The binder covered a surface of the bacterial ribonuclease VapC that combines a polar, partly acidic patch, a neighboring hydrophobic stretch and flanking loops bearing charged side chains. All structures and binding outcomes described here were computed, not measured.

Target sequence: MAVAAFFDTSVLLAGLVDFGPQSAPAQSLMHAIAERQITGAATAWHCCLEFFSVSTRLPPEYRLSPADACRLLESEVFARLSVHDLPAADRLAMLRAAAQDKTAGGRIYDAHIADIARAAGAAVVVTDNRRHFISALRHGIRVETPAEYVLSVKTRRG

Starting minibinder, 66 residues: MTLEKLEEIAKSNKEFAIELIKDDVEFEGFGGKVDYDKLSSLSLSVIQLLDNALAHMVKEFEEENQ

Here is the predicted structure of the unmutated complex.
């Protein structure tokens, strides 16, 4: 039975841009998806925008051209993952919940991504930033790092 | 890899981190304290990835210059 895994922008960055040893777990996930050892992988359209924005502005050692950022998203994300957005009916409710939580600044984008994962019916959010996605736990969604998720997939298959 | 290049990378990383922080959090004047709990997942991830990559380069430099 396939379990939908929802990747945040941290996984896209570490998996598609080589930051050295820290990239290895996310790169392992991306390879497993490409080899169809992981199915039902998903991300947010918003995460694609965050990836494009940051990757084209990174310091020179890591910076992608806009064309290369687009090509990576096409080949590694749109070709292999489902890409989700927040349904129109959920948008105001997401903002109201964020206001109740006193969400401010850039944390609103994390709330947006977490709610997209909920709306998509994700079983797990995969991220290097567990505490940014605590809201997913309230909806029964597991939160795992890339390394934890790769291990959990191997354990279920073995 | 030279010491001058490592210093250049550290400077670039710091400048970019400052840009990310400014995008994420409210500044109450530029003397305000940054609350890392208010940083987005994106900004925190980028800062940590760059810091860890630089630490790895420094370790390699030290091993090459023993």
């Amino acid at each position: 039975m396939a379990v939908a895994a929802f990747f945040d922008t941290s996984v896209l960055l570490a998996g598609l841009v080589d930051f050295g040893p820290q990239s290895a777990p996310a790169q392992s996930l991306m390879h497993a998806i490409a080899e169809r050892q992981i199915t039902g992988a998903a991300t947010a359209w918003h995460c694609c925008l965050e990836f494009f924005s940051v990757s084209t502005r990174l310091p020179p050692e890591y910076r992608l051209s806009p064309a290369d950022a687009c090509r990576l998203l096409e080949s590694e994300v749109f070709a292999r993952l489902s890409v989700h957005d927040l349904p129109a009916a959920d948008r105001l409710a997401m903002l109201r919940a964020a206001a109740q939580d006193k969400t401010a600044g850039g944390r609103i984008y994390d709330a947006h991504i977490a709610d997209i994962a909920r709306a998509a019916g994700a079983a797990v959010v995969v991220t290097d930033n567990r505490r940014h996605f605590i809201s997913a736990l309230r909806h029964g969604i597991r939160v795992e790092t890339p390394a934890e998720y790769v291990l959990s997939v191997k354990t279920r298959r073995g | 890899m030279t010491l001058e290049k490592l210093e250049e990378i550290a400077k670039s990383n710091k400048e970019f981190a400052i840009e990310l922080i400014k995008d994420d959090v409210e500044f109450e004047g530029f003397g305000g304290k940054v609350d890392y709990d208010k940083l987005s997942s994106l900004s925190l991830s980028v800062i940590q990835l760059l810091d860890n990559a630089l630490a790895h380069m420094v370790k390699e430099f030290e091993e090459e210059n023993q």

The binder's first helix ran along target residues Arg57 to Glu61, and its connecting loop met target Gly106 and Arg107. Its second helix stretched from target Asp8 and Asn129 toward Phe19 and Gln22.

## Design 1: L42A

Binder Leu42, early in the second helix, rested against target Thr9, Glu50 and Val54. Swapping it for alanine made binding more likely, by the model, and the swap was kept. Ala42 touched only target Thr9, while binder Lys38 gained contacts with target Ala104 and Arg107, and hydrogen bonds were lost elsewhere. A smaller side chain may have let this segment settle more comfortably.

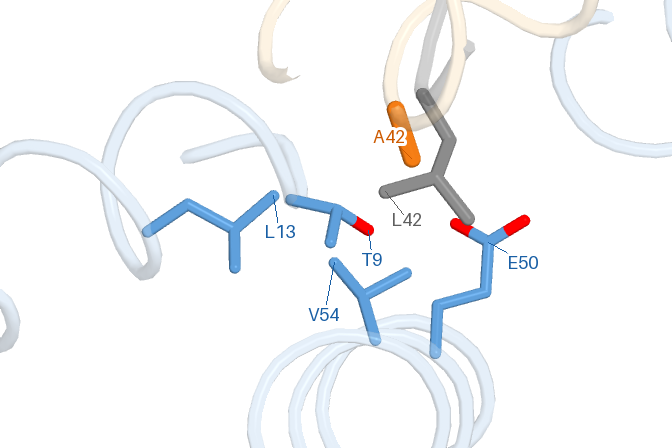
L42A, with the old side chain gray, the new one orange, and target Thr9, Leu13, Glu50 and Val54 blue. These views use one predicted model apiece and draw its polar contacts as dashes; a bond that most other predictions lack is treated as absent in the text.

## Design 2: D24H, S45D, V46I, Q48L

Binder Asp24 shared a backbone hydrogen bond with target Gly106. In the second helix, Ser45 touched target Ser10, Val46 met Phe19 and Val54, and Gln48 grazed Asn129. The model rated this design far less likely to bind than the best design so far. It could not be placed reliably, though Asp45 may have brought unfavorable charge near the acidic patch.

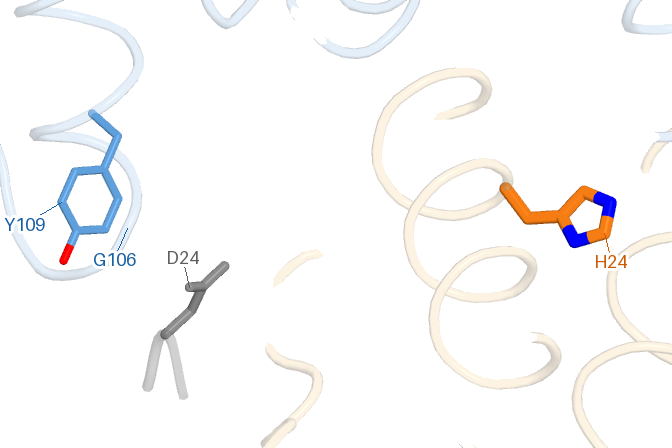
D24H, overlaid on the earlier pose, beside target Gly106 and Tyr109.

## Design 3: F16M, S45T, L49M, L50Y

Binder Phe16 lay against target Arg57, Leu58 and Pro59, and Ser45 against Ser10, while binder Leu49 and Leu50 both touched target Phe19. Predicted binding became far less likely. No dependable arrangement emerged, so no single swap could be blamed.

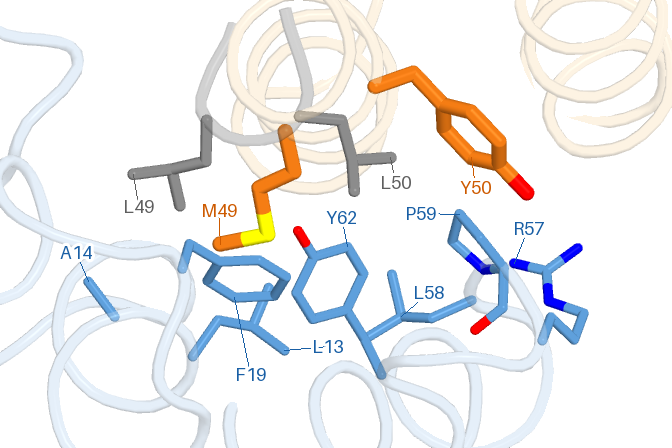
L49M and L50Y near target Ala14, Phe19, Pro59 and Tyr62.

## Design 4: K38H, L44Q, L50M, N52S

Binder Lys38 held the target's Gly106 loop, and Leu44 touched target His132. Binder Leu50 met target Phe19, Pro59 and Tyr62, and Asn52 met Gln22. The design was less likely to bind, by the model. Three positions kept their partners, while Gln44 formed hydrogen bonds to target Arg131 and His132, which perhaps failed to repay the lost hydrophobic packing.

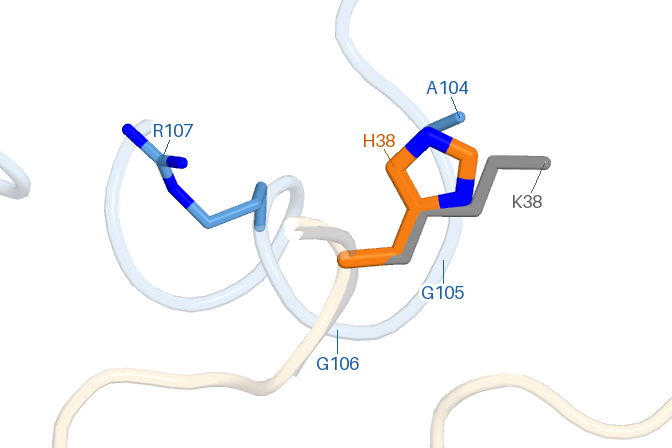
K38H beside target Ala104, Gly105, Gly106 and Arg107.

## Design 5: S12E

Ser12, in the binder's first helix, brushed target Pro59 and Pro60. Glutamate left the modelled chance of binding about the same and was not kept. It rested on target Pro60, which offers no partner for a charge.

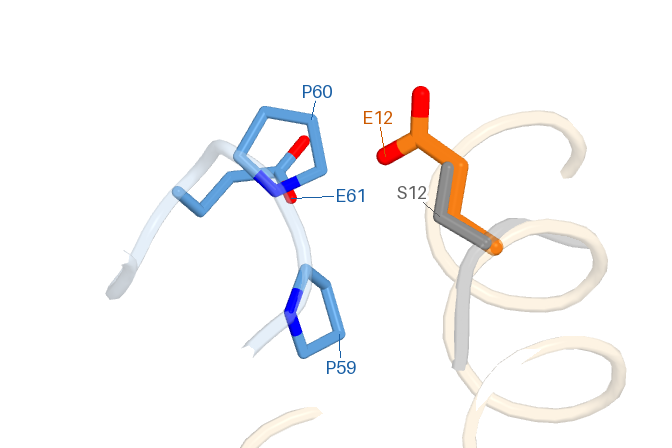
S12E near target Pro59, Pro60 and Glu61.

## Design 6: G32E, K33D, L49F, N52G

Binder loop residues Gly32 and Lys33 had no lasting target contact. Binder Leu49 touched target Ala14, Phe19 and Gln22, and Asn52 also met Gln22. By the model, this design was more likely to bind, and all four swaps were carried forward. Phe49 additionally reached target Asp128, while Gly52 only skimmed Gln22. The broader aromatic ring may have covered the hydrophobic stretch better, but its effect was not isolated.

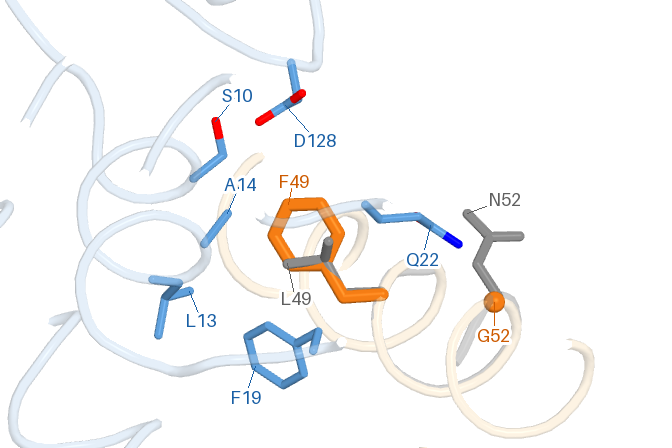
L49F and N52G near target Ala14, Phe19, Gln22 and Asp128.

## Design 7: L20D, D24L, D37K, L44Y

Binder Leu20 grazed target Arg57, Asp24 and Asp37 made backbone hydrogen bonds with target Gly106 and Arg107 respectively, and Leu44 touched His132. The model judged binding far less likely and found no trustworthy placement. Reversing the charge at binder position 37, beside a target arginine, was one possible cause.

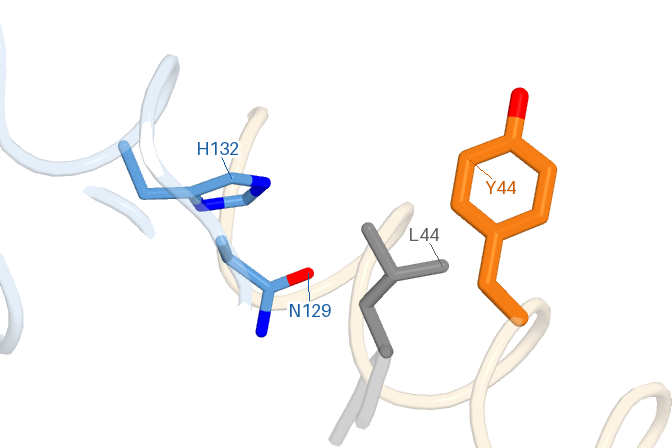
L44Y, overlaid on the earlier pose, near target Asn129 and His132.

## Design 8: D23E, D24E, V46A

Binder Asp23 formed a salt bridge with target Arg57, Asp24 held Gly106, and Val46 touched target Phe19 and Val54. Binding became more likely, by the model, making this the best design so far. Both glutamates preserved the aspartates' contacts, Ala46 lightly brushed target Leu13, Val54 and Leu58, and binder Ser40 gained target Tyr109. Longer acidic side chains or reduced bulk under the second helix could have eased the fit.

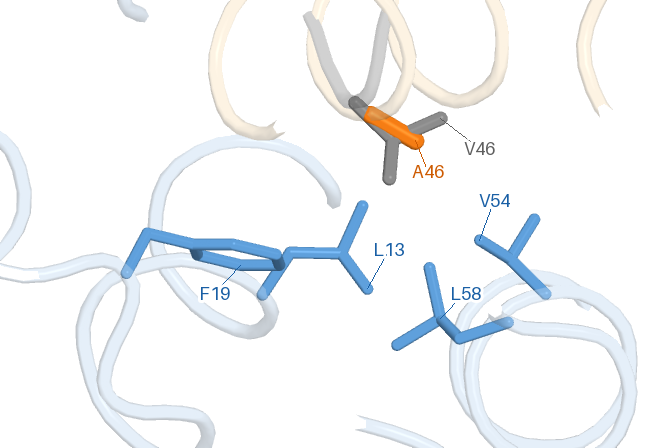
V46A among target Leu13, Phe19, Val54 and Leu58.

## Design 9: I9K, N13D, L44I, F49L

Binder Ile9 touched target Glu61, Asn13 skimmed Pro59, Leu44 met His132, and Phe49 covered the target patch around Ala14 and Phe19. This combination was far less likely to bind, by the model, and its position was uncertain. Losing the aromatic ring may have contributed, although earlier designs had docked with Leu49.

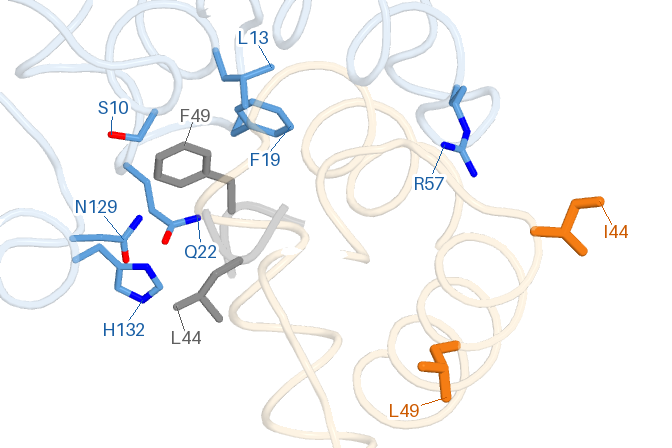
F49L and L44I, overlaid on the earlier pose, with target Leu13, Phe19, Gln22 and His132.

## Design 10: K5R, S12A, K14R

In the binder's first helix, Lys5 paired with target Glu61, Ser12 touched Pro59, and Lys14 had no regular partner. The model found binding about equally likely, and the swaps were dropped. Arg5 kept the salt bridge and Ala12 stayed near target Pro59 and Pro60, consistent with conservative changes.

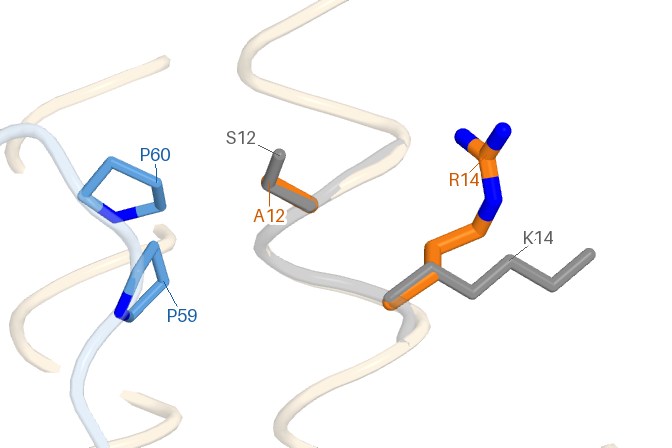
S12A and K14R with target Pro59 and Pro60.

## Design 11: S40M

Binder Ser40, just before the second helix, sat against target Gly106 and Tyr109. This swap alone made binding far less likely, by the model. No reliable complex formed, suggesting that the site lacked room for a long side chain.

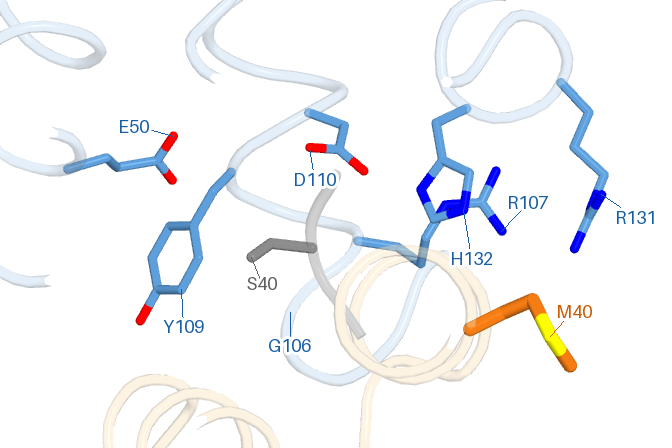
S40M, overlaid on the earlier pose, among target Glu50, Gly106, Tyr109 and Asp110.

## Design 12: E23I, E24K, L44P, F49Y

Binder Glu23 paired with target Arg57, Glu24 held Gly106, Leu44 touched His132, and Phe49 covered the target's Phe19 patch. The computed likelihood of binding fell sharply, leaving no credible placement. Isoleucine cannot form a salt bridge and proline can distort a helix, but the effects could not be separated.

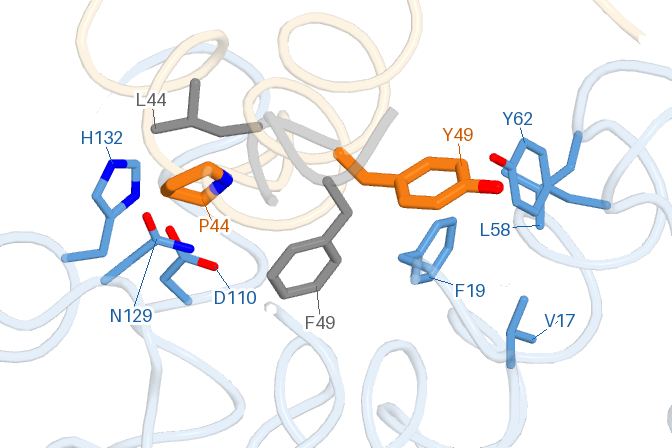
F49Y and L44P, overlaid on the earlier pose, with target Phe19, Tyr62, Asn129 and His132.

## Design 13: E26P

Glu26, in the binder's loop, made no persistent target contact. With proline there, the design was more likely to bind, by the model, and became the best design so far. Pro26 lay against target Gly105, and binder Lys38 regained target Ala104. Proline restricts the backbone and may have steadied the loop in a suitable shape.

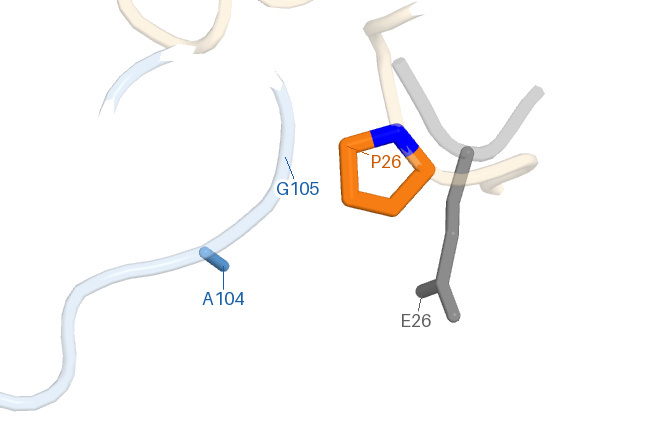
E26P beside target Ala104 and Gly105.

## Design 14: I9V, E19I, S40T

Binder Ile9 met target Glu61, Glu19 grazed Arg57, and Ser40 touched target Gly106 and Tyr109. By the model, binding was far less likely, and the binder could not be positioned with confidence. Threonine's extra methyl group may have crowded position 40, in line with S40M, though the other swaps could have contributed.

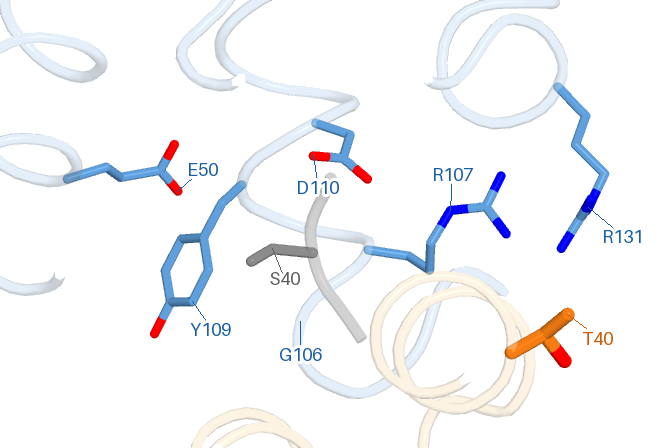
S40T, overlaid on the earlier pose, among target Glu50, Gly106, Tyr109 and Asp110.

## Design 15: A42F

Binder Ala42 touched target Thr9 and Glu50. Phenylalanine made the design less likely to bind, by the model, and was not kept. The ring reached target Val54, as leucine had, and contacts appeared elsewhere, so lost contacts did not explain the result. Both larger residues fared worse than alanine, suggesting a cost for bulk here.

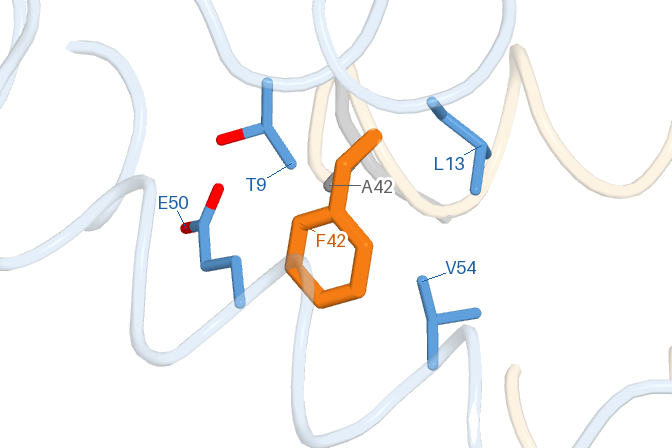
A42F among target Thr9, Leu13, Glu50 and Val54.

## Design 16: F16M

Phe16, in the binder's first helix, lay across target Arg57, Leu58 and Pro59. The predicted chance of binding was essentially unchanged, and phenylalanine stayed. Met16 lost target Pro59 but kept the other partners, so a flexible hydrophobic side chain appeared sufficient.

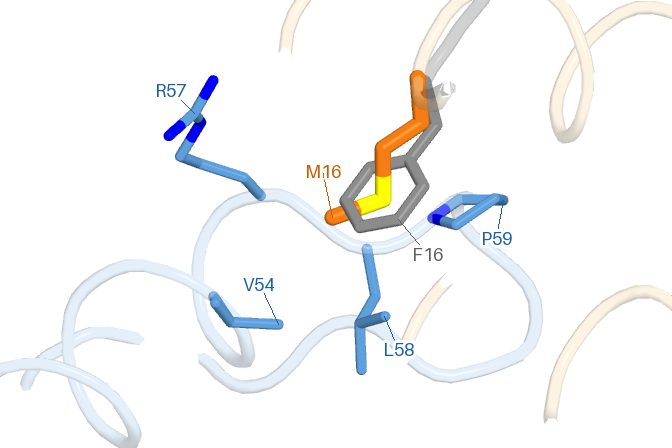
F16M near target Val54, Arg57, Leu58 and Pro59.

## The final design and what the predictions favored

Design 13 was the best overall and, by the model, far more likely to bind than the starting design, with a confidently predicted interface. It carried D23E, D24E, E26P, G32E, K33D, L42A, V46A, L49F and N52G.

Final sequence: MTLEKLEEIAKSNKEFAIELIKEEVPFEGFGEDVDYDKLSSASLSAIQFLDGALAHMVKEFEEENQ

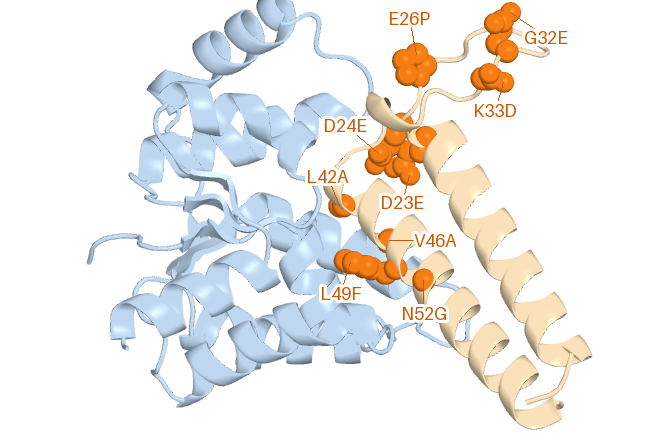
The final complex, with the target pale blue, the binder pale orange and side chains that differ from the start as orange spheres.

The predictions favored small binder residues where the second helix begins: serine at 40 and alanine at 42. Between them, Ser41, never swapped, formed hydrogen bonds with target Asp8, Asp110 and Asn129. Larger hydrophobic side chains sat farther along, with binder Leu44 on target His132, and binder Phe49 and Leu50 around target Phe19. Binder Phe49 and Ala46 were supported only as members of groups.

Elsewhere, the favored binder had proline at 26 against target Gly105, a hydrophobic residue at 16, and complementary charges: positive at 5 for target Glu61, and negative at 23 and 37 for the target's arginines. Binder position 12 was tolerant. The predictions argued most directly against bulk at binder positions 40 and 42, even where it added contacts, and more tentatively against replacing Leu44 or removing the acids at 23, 24 and 37.